The target was a response regulator transcription factor from Reichenbachiellaceae, possibly a single domain of it: MHNSLTKRENQVLKLILAEMSNAAIAEQLEISEKTVESHRKSIYLKTGTKTIVGLVKFVIQSKIIRIN

The starting design was a minibinder of 81 residues: SEILDLMLRGLAEMRRNVQAAVRASGPAARDVSEGEAFERKRAAMERRIEAFMRDPGDLEELMREFRPVVRTYEDVMRAIN

Here is the predicted structure of the unmutated complex.
Amino acid sequence: MHNSLTKRENQVLKLILAEMSNAAIAEQLEISEKTVESHRKSIYLKTGTKTIVGLVKFVIQSKIIRIN
Amino acid sequence: SEILDLMLRGLAEMRRNVQAAVRASGPAARDVSEGEAFERKRAAMERRIEAFMRDPGDLEELMREFRPVVRTYEDVMRAIN
Repeated sequence: MHNSLTKRENQVLKLILAEMSNAAIAEQLEISEKTVESHRKSIYLKTGTKTIVGLVKFVIQSKIIRIN
Repeated sequence: SEILDLMLRGLAEMRRNVQAAVRASGPAARDVSEGEAFERKRAAMERRIEAFMRDPGDLEELMREFRPVVRTYEDVMRAIN
């Protein structure tokens, strides 16, 4: 519950996984690069990881817990 | 689906990282053997996910099957590195 990603953070996460640069993410979402970096930091704090393997581990753990 | 795509991307990253770790460890036969054993497990999981995409079933069960693949990956990476 406390580690859930926001809707905007999920949008940013998808683009990170598509290997887009901060500049490209900022352009697509119509936000500043500084805002993108803030979302990256929040994602890293909530998930504890910067790797795709770590992110999939986090998402799976979160979905299983939420179902309960 | 978003979670299935993430799982497949995670398997691709695991493959790259194990291959790189084995290459970096030099000619250690044990590391090559561990990398090959993991690749069989990774590939089996990949096929399981692809089959699930064609004929969806219980997503929670699929996610539970994925967890030991992540655990084995982490163990192999620790053993090689």

The site was a largely helical surface centred on the target's hydrophobic I52, V53, V56, V59, I60 and I64, with L17 alongside and the charged K14, E19, K57 and K63 around them. In the starting design, helix 1 of the binder laid I3, L6, M7 and M14 against this surface, and helix 3 contributed M63, F66, V70 and Y73. All structures and effects were computed rather than measured, by comparing predicted interfaces. Each design made one substitution in the incumbent, the best binder up to that point.

E to W at position 74 came out behind the starting design in the prediction. On helix 3, the glutamate had formed a salt bridge with the target's K57. Tryptophan replaced that charge with a bulky ring, and the binder could no longer be placed reliably, so its new contacts were unknown.

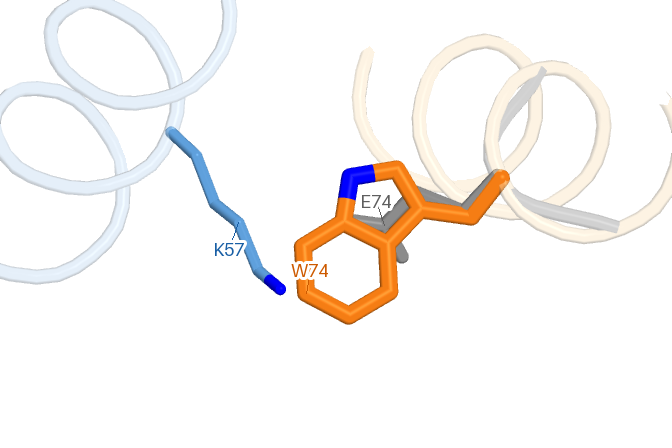
E to W at position 74, laid onto the earlier pose, with the old side chain in gray, the new one in orange and the target's K57 in blue. The close-ups each come from a single predicted structure, whose polar contacts are dashed; the text goes by what most predictions agree on, which may be fewer bonds.

E to W at position 13 was a predicted loss. This helix 1 glutamate had rested against the target's I52 and V53 and hydrogen-bonded to their backbone. No dependable pose emerged with tryptophan, whose ring may have been too large to sit so near the target's main chain.

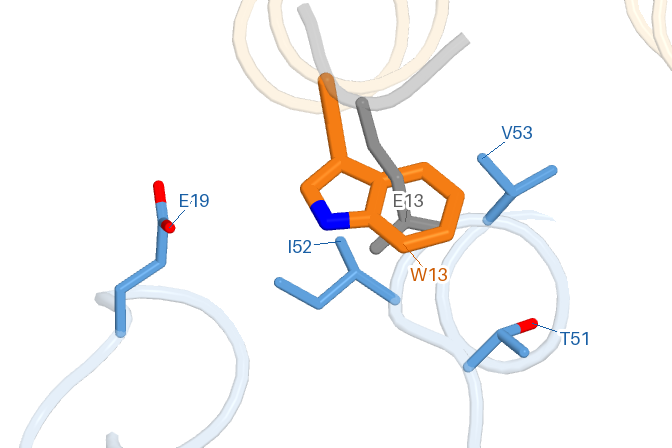
E to W at position 13, with the target's E19, T51, I52 and V53.

E to Q at position 74 was expected to reduce affinity. Glutamine has nearly the shape of glutamate but cannot form a salt bridge with the target's K57, and the binder's placement became uncertain. Taken with the tryptophan result, this suggested that losing the charge mattered even without added bulk.

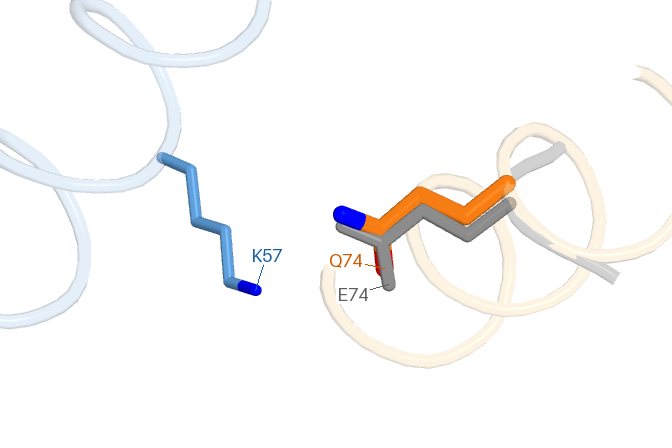
E to Q at position 74, beside the target's K57.

With M to K at position 14, the design was predicted to bind worse, and the start remained the incumbent. The helix 1 methionine had touched the target's V53, whereas the lysine variant had no trustworthy pose. A charged group is costly to strip of water, and a valine would probably have offered nothing in return.

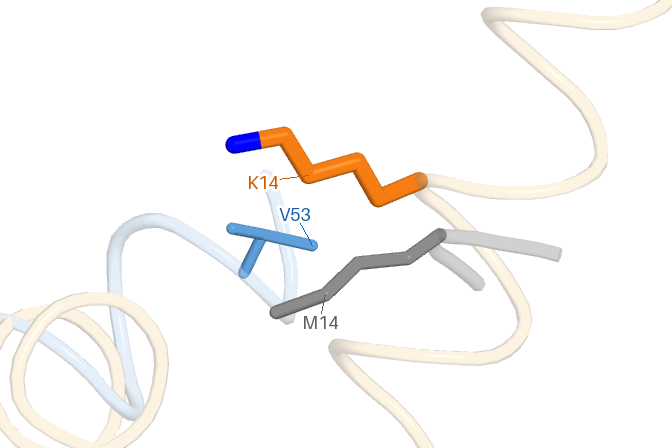
M to K at position 14, laid onto the earlier pose near the target's V53.

E to I at position 13 brought a large predicted gain and was carried forward. The hydrogen bonds to the backbone of the target's I52 and V53 disappeared, and the isoleucine lay against the target's E19. Elsewhere, binder R16 gained a salt bridge with E19 and binder I3 reached the target's I60, while binder E2 lost its packing and salt bridge with the target's K14. A compact hydrophobic residue may have let helix 1 settle in a way that neither glutamate nor tryptophan allowed.

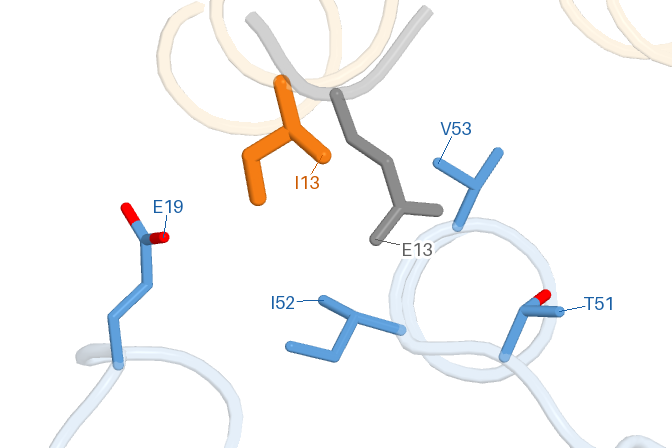
E to I at position 13, among the target's E19, T51, I52 and V53.

R to D at position 71 came out ahead in the prediction and joined I13 in the incumbent. The arginine, on helix 3, had made no consistent contact, but the aspartate formed a salt bridge with the target's K57. Reversing the charge plausibly turned a repulsive neighbour of that lysine into a partner.

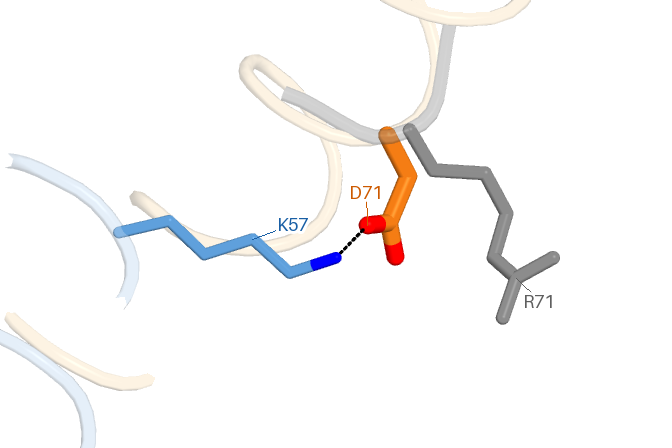
R to D at position 71, with the target's K57.

M to L at position 14 was predicted to bind far worse and was dropped. Both side chains touched the target's V53. Binder L6 lost the target's V56, while binder E2 regained its salt bridge with the target's K14 and binder E60 touched the target's I67. Branched leucine may have shifted the helix where flexible methionine could adapt, although the contacts did not fully explain so large an effect.

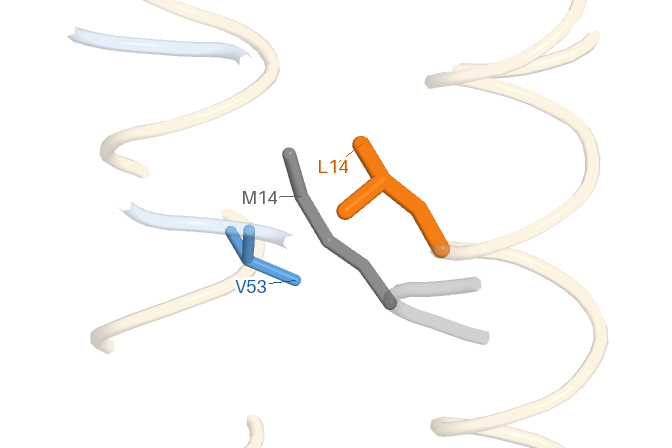
M to L at position 14, next to the target's V53.

Y to L at position 73 produced a large predicted loss. The helix 3 tyrosine had leaned on the target's V53, and with leucine the complex had no well-defined arrangement. Hydrophobicity alone was apparently insufficient, perhaps because covering this valine took the reach and broad face of a ring.

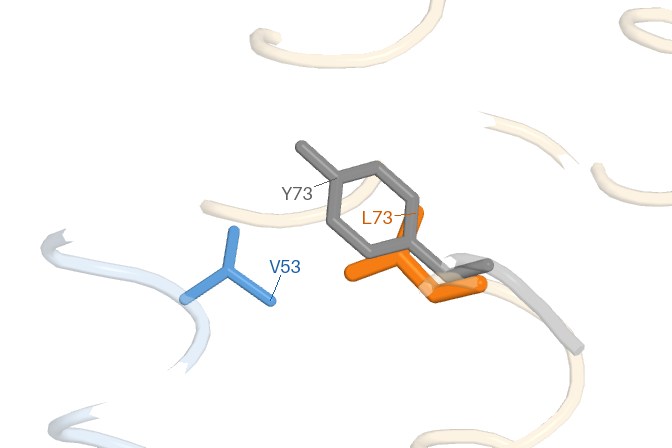
Y to L at position 73, with the target's V53.

I to S at position 3 was expected to enhance affinity, and the incumbent took it on. Near the start of helix 1, the isoleucine had contacted the target's I60 and K63, which the serine only grazed. Binder E60 meanwhile gained contact with the target's I64. One reading was that the smaller residue relieved crowding and let helix 3 sit more comfortably.

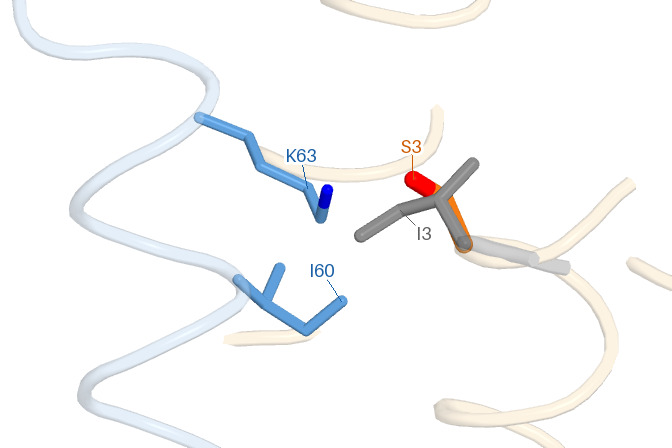
I to S at position 3, near the target's I60 and K63.

L to I at position 6 left the prediction about level, so leucine stayed. From helix 1 it had touched the target's L17, V56, V59 and I60, and isoleucine kept all but V59. Binder R9 lost its hydrogen bond to the L17 backbone and met the target's E19, while binder I13 lost the target's I52. The patch seemed to accept either isomer, with some rearrangement nearby.

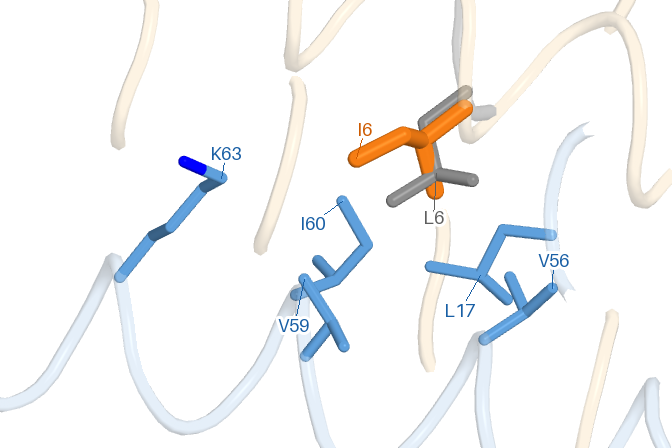
L to I at position 6, among the target's L17, V56, V59, I60 and K63.

F to S at position 66 came out far behind in the prediction. The phenylalanine on helix 3 had spanned the target's V56 and I60, in the middle of the hydrophobic surface, and the serine variant could not be positioned with confidence. A small polar side chain probably left a gap where the ring had shielded both residues from water.

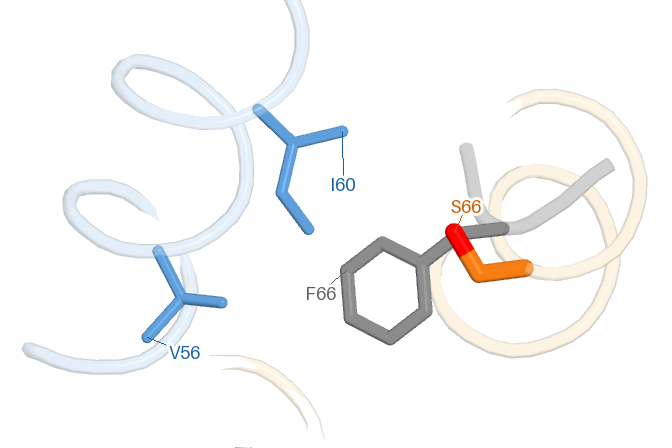
F to S at position 66, with the target's V56 and I60.

E to V at position 74 was expected to reduce affinity sharply. The glutamate's salt bridge with the target's K57 was gone, and valine found no stable contact. Even with binder D71 present, a neutral replacement fared poorly, and valine's low preference for helices may have added to the cost.

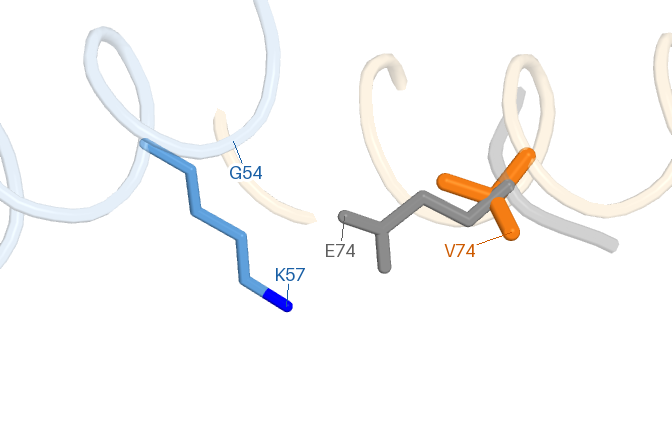
E to V at position 74, near the target's G54 and K57.

With R to L at position 67, the design was predicted to bind better and became the incumbent. The helix 3 arginine had touched and hydrogen-bonded to the target's Q61. Leucine kept the contact without the bond and also reached the target's I60, plausibly extending the hydrophobic core. Binder E74 lost its salt bridge with the target's K57, so that pairing was not needed in every design and may not have been the whole value of the glutamate.

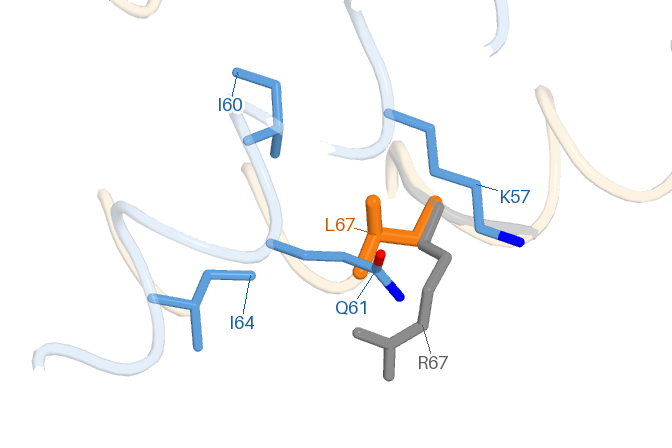
R to L at position 67, among the target's K57, I60, Q61 and I64.

R to E at position 64 made no clear difference to predicted binding and was not kept. Either side chain reached from helix 3 to the target's I64. The contact probably relied on the aliphatic stem that both share, leaving the sign of the charge unimportant.

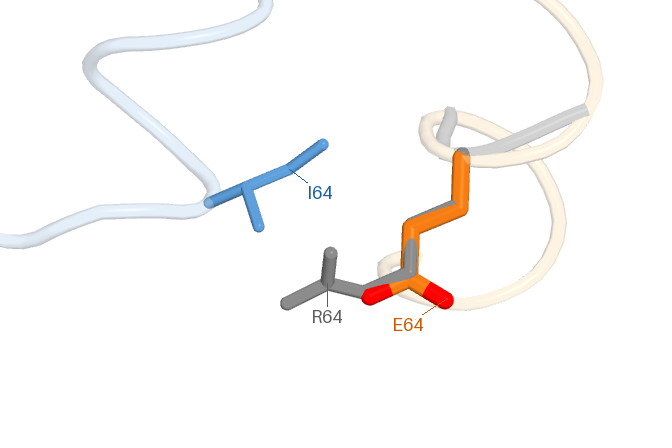
R to E at position 64, beside the target's I64.

L to N at position 67 was a large predicted loss. Asparagine touched the target's K57 in place of I60 and Q61. Binder R64 also lost the target's I64, while binder V70 gained the target's V53. As leucine had outranked both arginine and asparagine, nonpolar cover for I60 appeared to be what this position supplied.

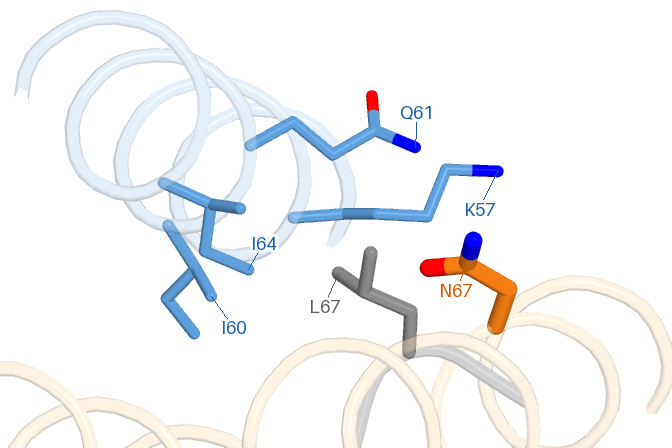
L to N at position 67, with the target's K57, I60, Q61 and I64.

E to M at position 60 was predicted to bind about as well as the incumbent, which stood. The helix 3 glutamate had touched the target's I64, and methionine added the target's I67. That residue lay almost at the end of the chain, where extra hydrophobic contact may have been too exposed or mobile to matter.

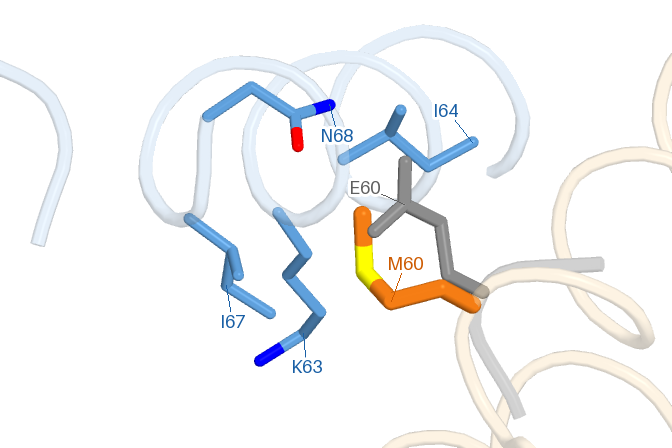
E to M at position 60, near the target's K63, I64, I67 and N68.

R to Y at position 16 came out behind in the prediction. The helix 1 arginine had paired with the target's E19, whereas tyrosine made no lasting contact, and binder I13 slipped off the target's I52. The salt bridge may therefore have helped to hold the neighbouring hydrophobic contact in place.

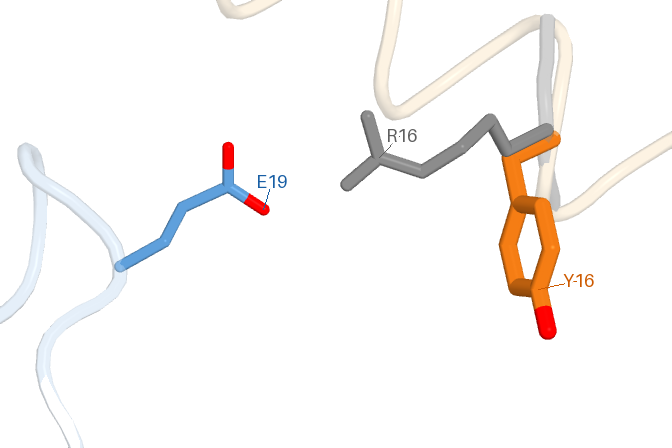
R to Y at position 16, with the target's E19.

P to R at position 68 left expected affinity essentially unchanged and was not adopted. Neither residue engaged the target consistently. Binder L67 gained contact with the target's K57 and binder E74 recovered its salt bridge there, but binder I13 lost the target's I52. Removing a proline often steadies a helix, yet in helix 3 it brought no evident benefit.

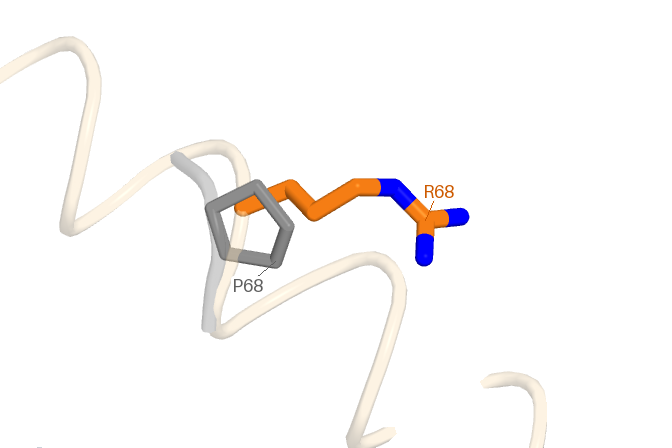
P to R at position 68, with no target residue close enough to be drawn.

Q to R at position 19 was neutral in the prediction, and the incumbent was retained. Neither side chain at this helix 1 position held a contact with the target, so the added positive charge presumably had no partner within reach.

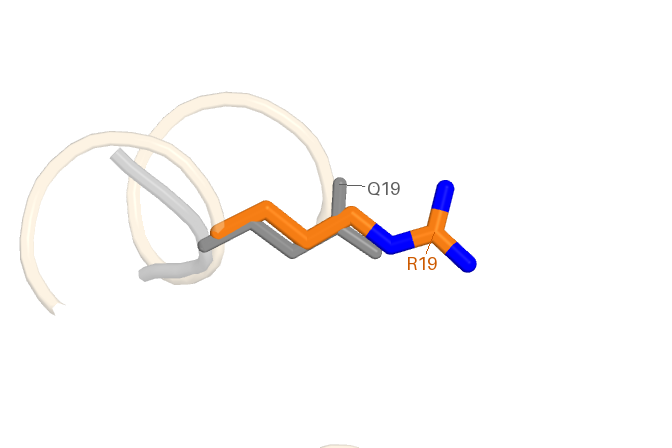
Q to R at position 19, with no target residue near enough to show.

The best design combined I to S at position 3, E to I at position 13, R to L at position 67 and R to D at position 71. It had a confidently modelled interface and was predicted to bind far better than the start: SESLDLMLRGLAIMRRNVQAAVRASGPAARDVSEGEAFERKRAAMERRIEAFMRDPGDLEELMREFLPVVDTYEDVMRAIN

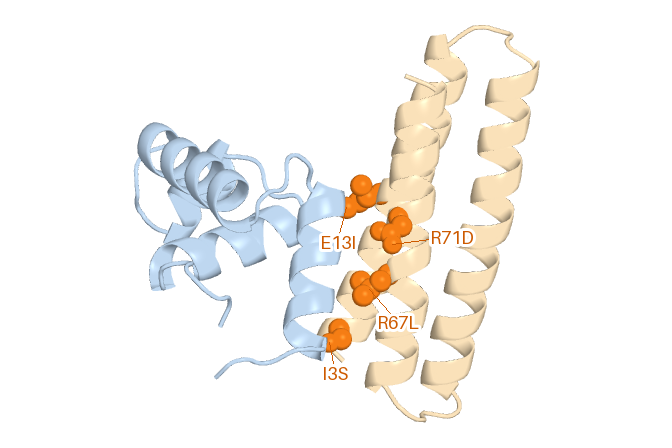
The whole final complex, with the target in pale blue, the binder in pale orange and the side chains that differ from the start as orange spheres.

The predictions favored a binder that covered the target's hydrophobic stretch from I52 to I64 with well-fitted nonpolar side chains. On the binder, L6, M7, M63, F66 and L67 surrounded the target's I60, while I13, M14 and Y73 gathered around the target's V53. The preferred residues were aromatic at 66 and 73, methionine at 14, and medium-sized aliphatic at 13 and 67, with either leucine or isoleucine at 6. At the rim, the predictions favored complementary charges: binder R9 and R16 toward the target's E19, and acidic residues at 71 and 74 near the target's K57, although only D71 kept that salt bridge in the best design.

Serine was preferred to isoleucine at binder position 3, and the substitutions tried at 19, 60, 64 and 68 mattered little. The predictions argued against small polar residues at 66 or 67, tryptophan or glutamate at 13, lysine at 14, and removal of the charge at 16 or 74. They also disfavored leucine at 14 and 73, where shape appeared to count as much as hydrophobicity.